The surface that the binder covered was mostly helical, with a nonpolar patch of proline, leucine, methionine and valine running into a stretch of glutamates, lysine and arginines. It belonged to a bacterial NTP pyrophosphohydrolase MazG-like domain-containing protein.

Target sequence: MLPDRPTLQDCQRFHEWLDKEKGFSQDLPLNVMLLVEEVGEVAKEVRRLQGAMGHPEMIAKEGEAREHLRDELADCLAYIVKLANYVGIDLELAYVRKMRYNMGREWNE

Starting minibinder, 72 residues: MSLFSSSGSSDEFKEHFLKLAKDNPDKYQWFLDKFGSDINSDNYAKQFALFLLFVAYVRAFSDDDDRRRRRF

Co-folded model of the target and the binder:
């Protein structure tokens, strides 16, 4: 179902299938809150990572925080993909158009 | 409970928030002490933002034992 190096379209298709299979709620306010909840987890792991970085005696704790942060970032992406699905937004198209528009602006300002 | 004064949130949003509050009473009490008067305002966008702040706060300072979270 999900390829090893998925496009955003692949991610949207996967989550469309998974939501149907699991019966996950498509309620927009709830899913915004769930995304923000995951941002809280990202903040937690970033603090843990920063606290361990530069301390050789904490290499194991640094590695653990980095592993957790990988998972939390993936969770954040999943909620963004789900929200795009629920409102009918093609995320790849939105990202490409927005980034190309941004590059055409005076970025320094 | 009339914590949720109006539109802008769903029943599922409210249910999830209240579950986190029940499961994290000390953090919820801190949140109410700091923001309680602002929550009870007629400013619905402010209320929604403060509720989002609470859930982020709960997770940012959670223990690693919250393993059964929904993973989608």
């Amino acid at each position: 179902m999900l390829p090893d190096r998925p496009t955003l379209q692949d991610c949207q298709r996967f989550h469309e299938w998974l939501d149907k299979e699991k019966g996950f709620s498509q309620d927009l306010p709830l899913n915004v809150m769930l995304l923000v909840e995951e941002v809280g987890e990202v903040a937690k792991e970033v603090r843990r990572l920063q606290g361990a970085m530069g301390h050789p005696e904490m290499i194991a704790k640094e590695g653990e925080a980095r592993e957790h942060l990988r998972d939390e970032l993936a969770d954040c992406l999943a909620y963004i993909v789900k929200l795009a699905n629920y409102v009918g937004i093609d995320l790849e198209l939105a990202y490409v158009r927005k980034m190309r528009y941004n590059m055409g602006r005076e970025w320094n300002e | 409970m009339s914590l949720f004064s109006s539109s802008g949130s769903s029943d599922e949003f409210k249910e999830h928030f209240l579950k986190l509050a029940k499961d994290n009473p000390d953090k919820y009490q801190w949140f109410l002490d700091k923001f309680g008067s602002d929550i009870n305002s007629d400013n619905y966008a402010k209320q929604f933002a403060l509720f989002l702040l609470f859930v982020a706060y709960v997770r940012a300072f959670s223990d690693d034992d919250d393993r059964r979270r929904r993973r989608f």

All structures and binding outcomes here were predicted by computation, and none came from an assay.

At the start, F13 and H16 in the binder's first helix and L52 and V55 in its third gathered around target M33. Binder R59 paired with target E37 and E41, and a tail ending in F72 reached target Y79. Every swap was made in the binder and judged against the baseline, the best design up to that point.

After F72→G, predicted affinity was level with the baseline, which was kept. The phenylalanine had rested against target H15, F24, D75, A78, Y79 and K82, whereas glycine offered only a backbone hydrogen bond to H15. The ring apparently contributed less than its contacts suggested.

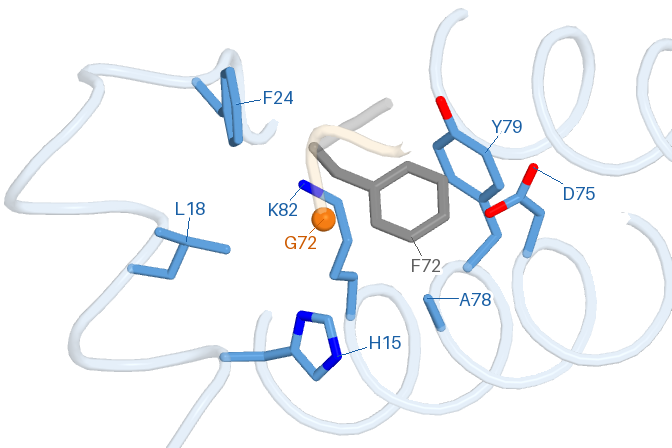
F72→G near target H15, F24 and Y79, with the old side chain in gray, the new residue in orange and the target's residues in blue. In every panel, a dashed line is a polar contact in that particular model; the text goes by what most predictions agree on, which may be fewer bonds.

F48→Y, A60→R and F72→V together made a likely poorer binder in the predictions, and were dropped. In the third helix, F48 had grazed target V32 and A60 had sat against target G40, but the mutant could not be placed reliably. Arginine may have crowded that close approach, though no swap could be blamed individually.

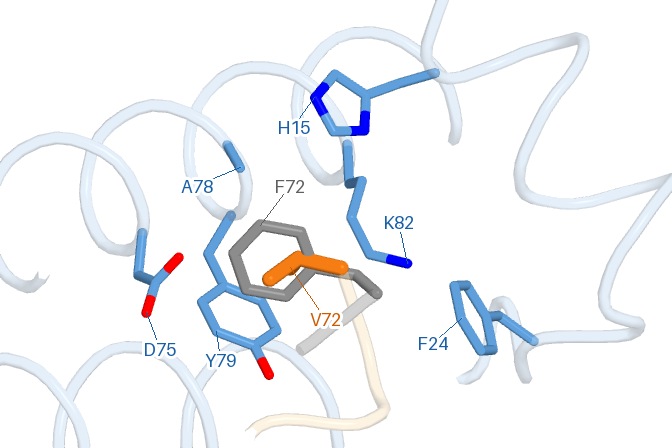
F72→V beside target F24, A78 and Y79.

With L50→A and A56→L, both in the third helix, computed binding came out about equal, and the baseline stood. Position 50 had no lasting target contact with either side chain. A56 had only brushed target V36 and G40, while leucine packed against both and against V39, yet the pair brought no net benefit.

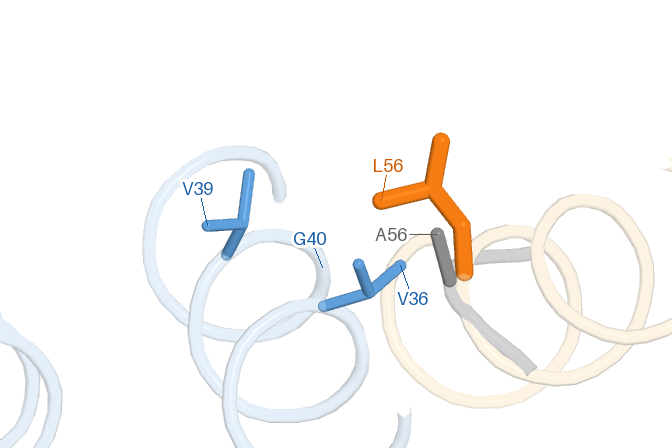
A56→L facing target V36, V39 and G40.

With A56→T, R59→G and F72→I, the binder was expected to bind less avidly, and the swaps were discarded. No dependable bound arrangement emerged. Glycine could not replace the salt bridges from R59 to target E37 and E41, a plausible cause, although the other swaps may have contributed.

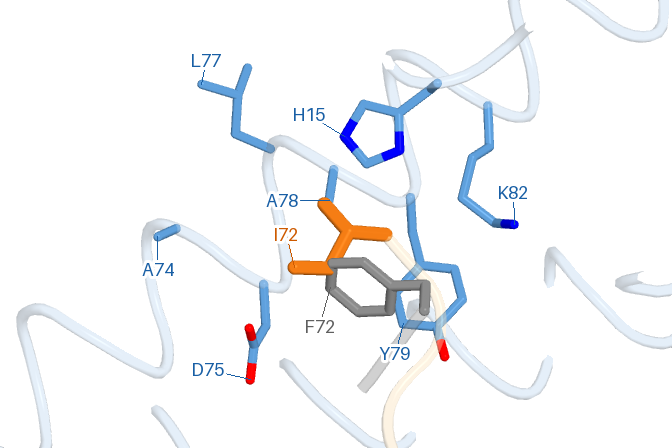
F72→I, laid onto the earlier design's pose, near target D75, A78 and Y79.

The affinity prediction for R59→V with D64→A was a decline, so the baseline stayed. R59 had paired with the target's glutamates, and D64, in the tail, with target K44 and R48. The mutant's placement was uncertain, but removing both charges presumably spoiled the match to this polar stretch.

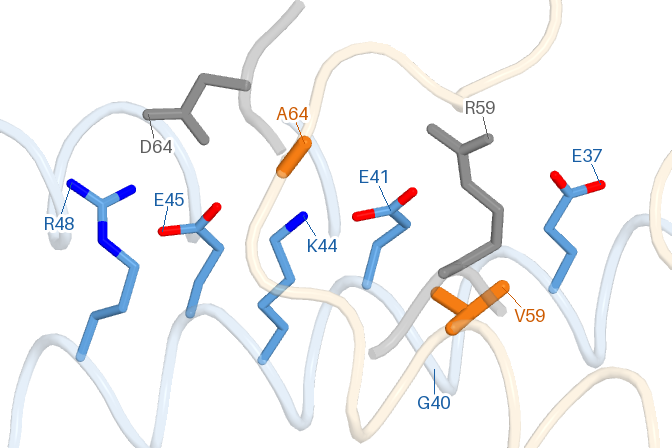
R59→V and D64→A with target E37, E41, K44 and R48.

In the modelled complex, the mutant with S10→A and R59→K bound less favorably and was set aside. Loop residue S10 had hydrogen-bonded to target D27, which an alanine side chain cannot do. Lysine kept the charge of R59 but lacked its broad, forked hydrogen-bonding group. Without a trustworthy pose, either loss remained a possible cause.

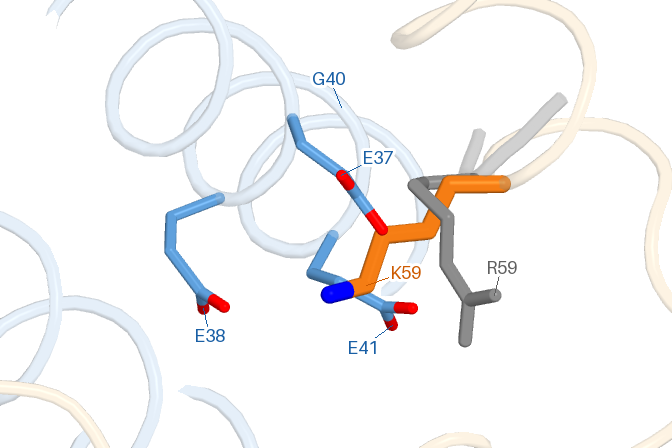
R59→K, laid onto the earlier design's pose, beside target E37 and E41.

After R59→W alone, the binder showed a predicted loss in affinity, and arginine was retained. Again the binder had no convincing position on the target. This mutant isolated position 59 and suggested that bulk could not substitute for an arginine lying across target G40 and pairing with the nearby glutamates.

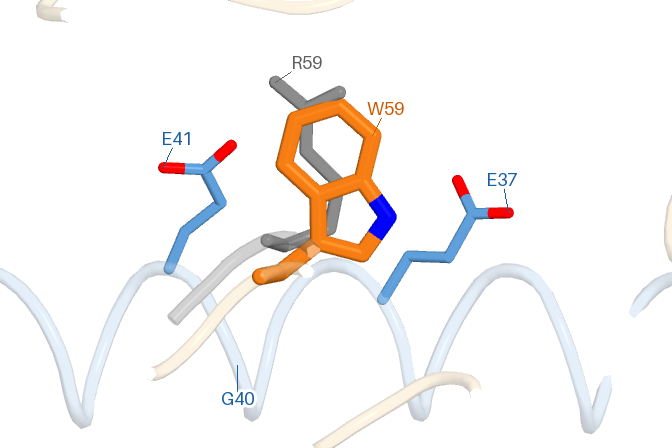
R59→W over target E37, G40 and E41.

R71→F in the tail gave what was predicted to be a better binder, and it became the baseline. The arginine had found no regular partner, whereas phenylalanine lay against target L18, K22 and F24, probably burying nonpolar surface. Binder R67 also gained packing against target H68 and a salt bridge to target D71, although binder D64 came near the like charge of target E64.

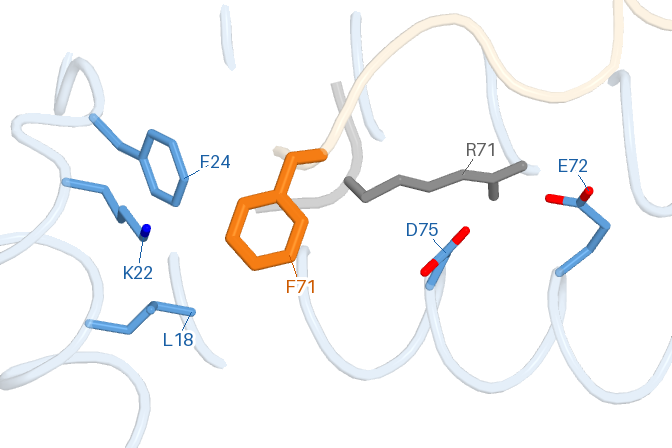
R71→F among target L18, K22 and F24.

With R69→P and F72→L, computed binding came out stronger, and both swaps were carried forward. R69 had made no persistent contact, but proline touched target E38 and Y79. Leucine kept the phenylalanine's contacts with target D75, A78 and Y79, gave up H15, L18 and F24, and added K82. The salt bridge to target K44 passed from binder D64 to D65. Proline restricts the backbone and may have ordered the tail, though its effect was not separated from the leucine's.

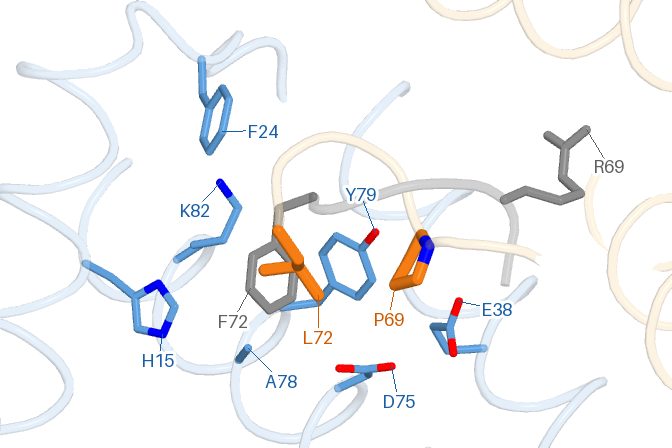
R69→P and F72→L with target E38, D75, Y79 and K82.

With F35→Y, the binder was expected to bind just as before, and the baseline was unchanged. Neither ring at this second-helix position engaged the target consistently, so the added hydroxyl seemingly had nothing to offer the interface.

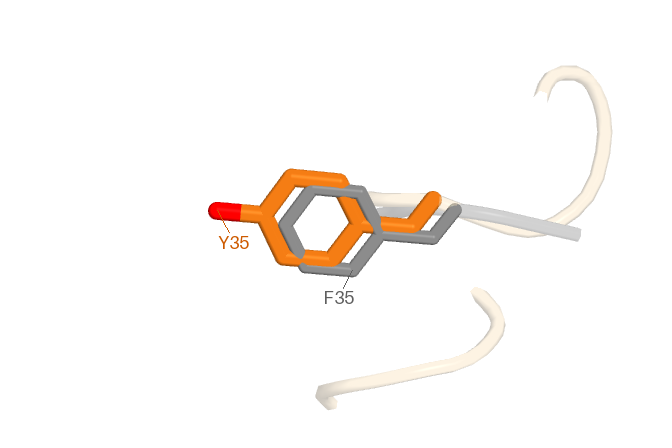
F35→Y, with no target residue close enough to draw.

For K34→Q, L50→A and R67→K, predicted affinity declined, and none was kept. Positions 34 and 50 lacked stable target contacts before and after. In this baseline, the tail's R67 formed salt bridges with target E37, E38 and E41, whereas lysine merely skimmed E37. That loss was the likeliest explanation, since arginine can span several carboxylates more readily than lysine can.

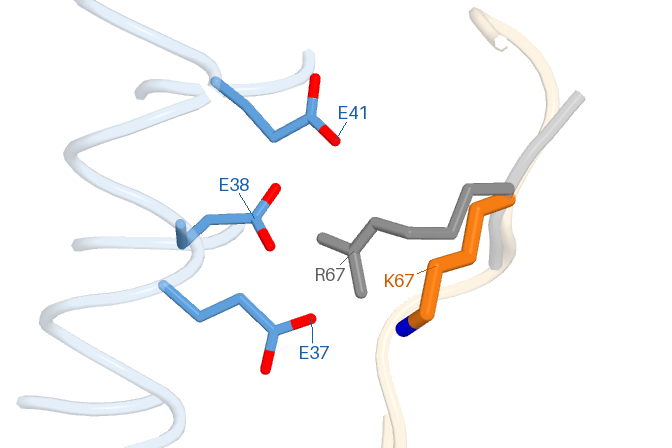
R67→K beside target E37, E38 and E41.

In the modelled complex, the mutant carrying S9→F, A56→L and R67→K bound as favorably as the baseline and did not replace it. Loop position 9 had no settled target contact in either form. Lysine lost the salt bridges of R67, while leucine met target V36 and V39, and binder F17, F48 and L52 gained contacts on the nonpolar patch. Extra packing may have offset the lost charge pairing.

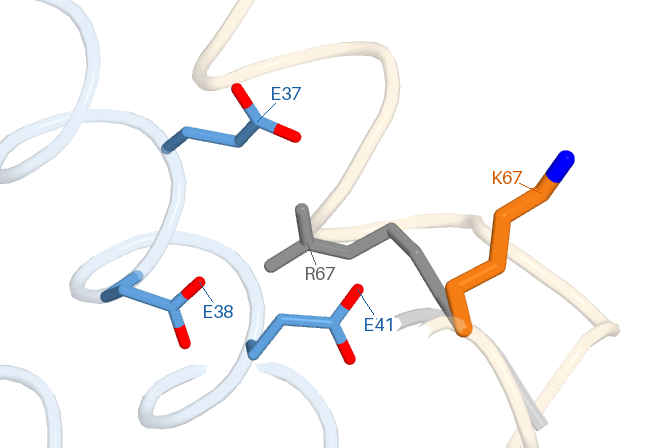
R67→K and the target glutamates E37, E38 and E41.

After A56→L and R67→K alone, predicted affinity fell far below the baseline, and the pair was rejected. Lysine again lost the salt bridges, but leucine reached only target V36, and the extra packing by binder F17, F48 and L52 did not appear. Only S9→F distinguished the previous mutant from this one, so it seemed to matter in this setting, although no direct contact explained why.

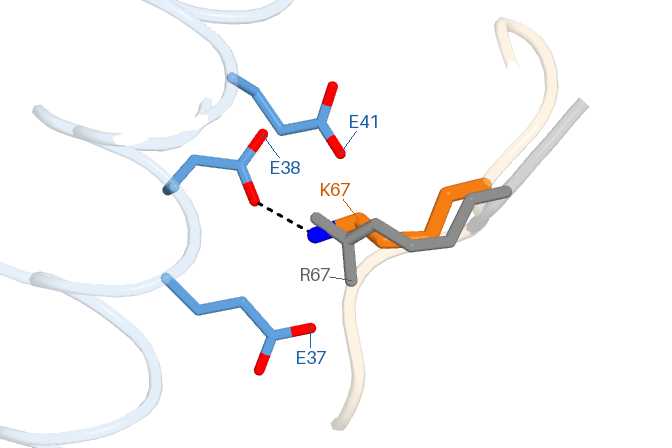
R67→K shown with target E37, E38 and E41.

F13→M and H16→L in the first helix made a far poorer binder by prediction, and neither was adopted. Methionine held on to target P29 and M33 but lost L30. Leucine kept only target M33, giving up the histidine's packing against L30 and L34 and its hydrogen bond to E37. Salt bridges from binder R59 to target E37 and from binder D65 to target K44 also disappeared. Nonpolar character alone was apparently insufficient for this pair of positions.

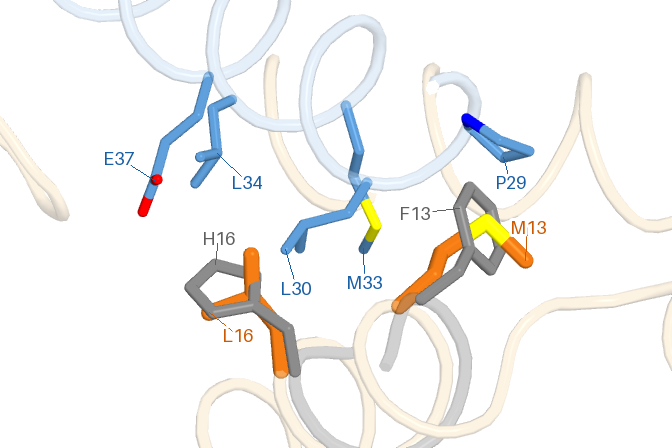
F13→M and H16→L against target P29, L30, M33, L34 and E37.

With S9→F, D33→N and A56→L, modelled binding came out stronger, and all three entered the baseline. Neither position 9 nor position 33, in the second helix, held a target contact before or after. Leucine turned the alanine's glancing touch into packing against target V36, V39 and G40. Binder F17, F48 and L52 gained contacts with target M33, P29 and V32, respectively, and binder E12 no longer sat near the like charge of target D27. Broader packing with R67 still present plausibly explained the gain, but A56→L was never tested alone.

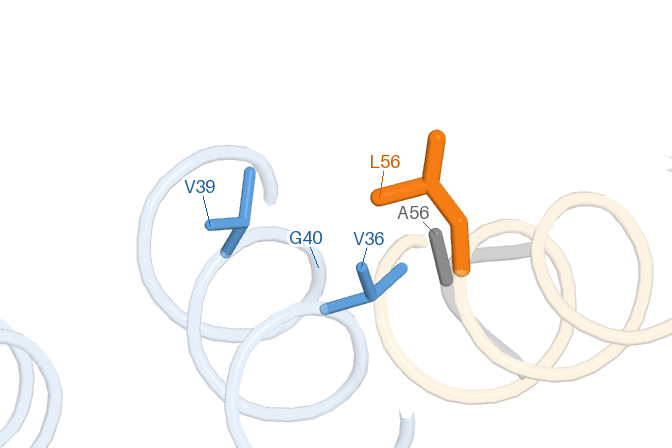
A56→L alongside target V36, V39 and G40.

The affinity prediction for S37→G showed no departure from the baseline, so serine stayed. Neither residue made a sustained target contact, and any loosening of the second helix by glycine was not evident in the outcome.

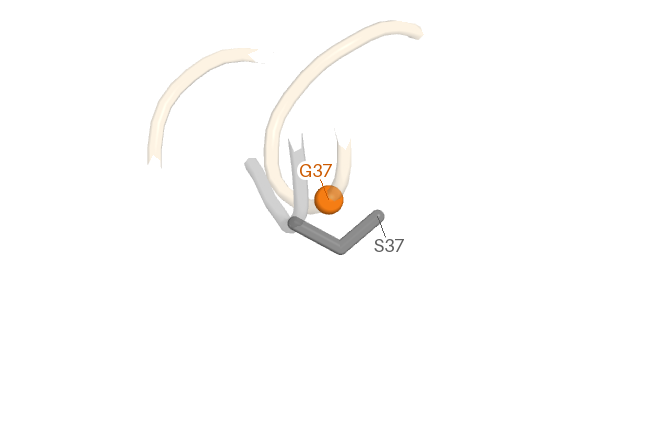
S37→G, with no target residue near enough to show.

In the modelled complex, the S2→P mutant bound about as favorably as the baseline and was not taken up. Both residues lacked a steady partner on the target, which probably explained the tolerance of this N-terminal loop position.

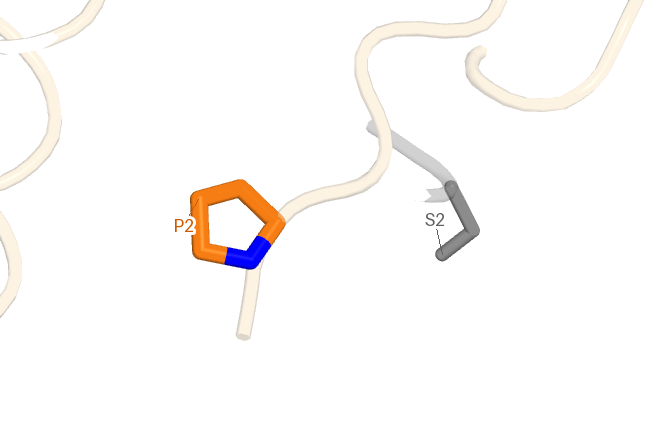
S2→P, with the old binder laid onto the new pose and no target residue within drawing range.

The best design therefore carried S9→F, D33→N, A56→L, R69→P, R71→F and F72→L. It was predicted to bind far better than the start, and its interface was modelled with confidence.

Final sequence: MSLFSSSGFSDEFKEHFLKLAKDNPDKYQWFLNKFGSDINSDNYAKQFALFLLFVLYVRAFSDDDDRRPRFL

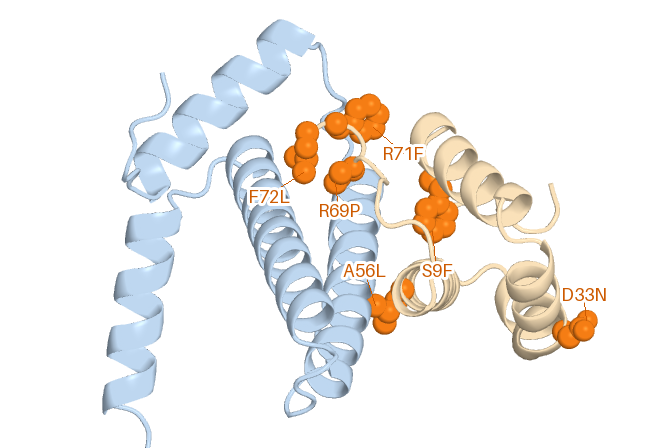
The whole final complex, with the target pale blue, the binder pale orange and the side chains that differ from the start as orange spheres.

Overall, the predictions favored broad coverage of the target's nonpolar patch from P29 to V39, using aromatic side chains at binder positions 13, 17 and 48 and aliphatic ones at 52, 55 and 56. Leucine at 56 was part of a gain only alongside F9 and N33. Binder H16 combined packing with a hydrogen bond to target E37. The target's E37, E38 and E41 were best met by arginines at binder positions 59 and 67, while binder D65 paired with target K44 and R48. In the tail, the predictions favored phenylalanine at 71, which ended against target F24, L30 and L34, and the combination of P69 and L72 around target Y79. They argued against replacing binder F13 and H16 together with non-aromatic residues, and against giving up either R59 or R67, even for a lysine of the same charge.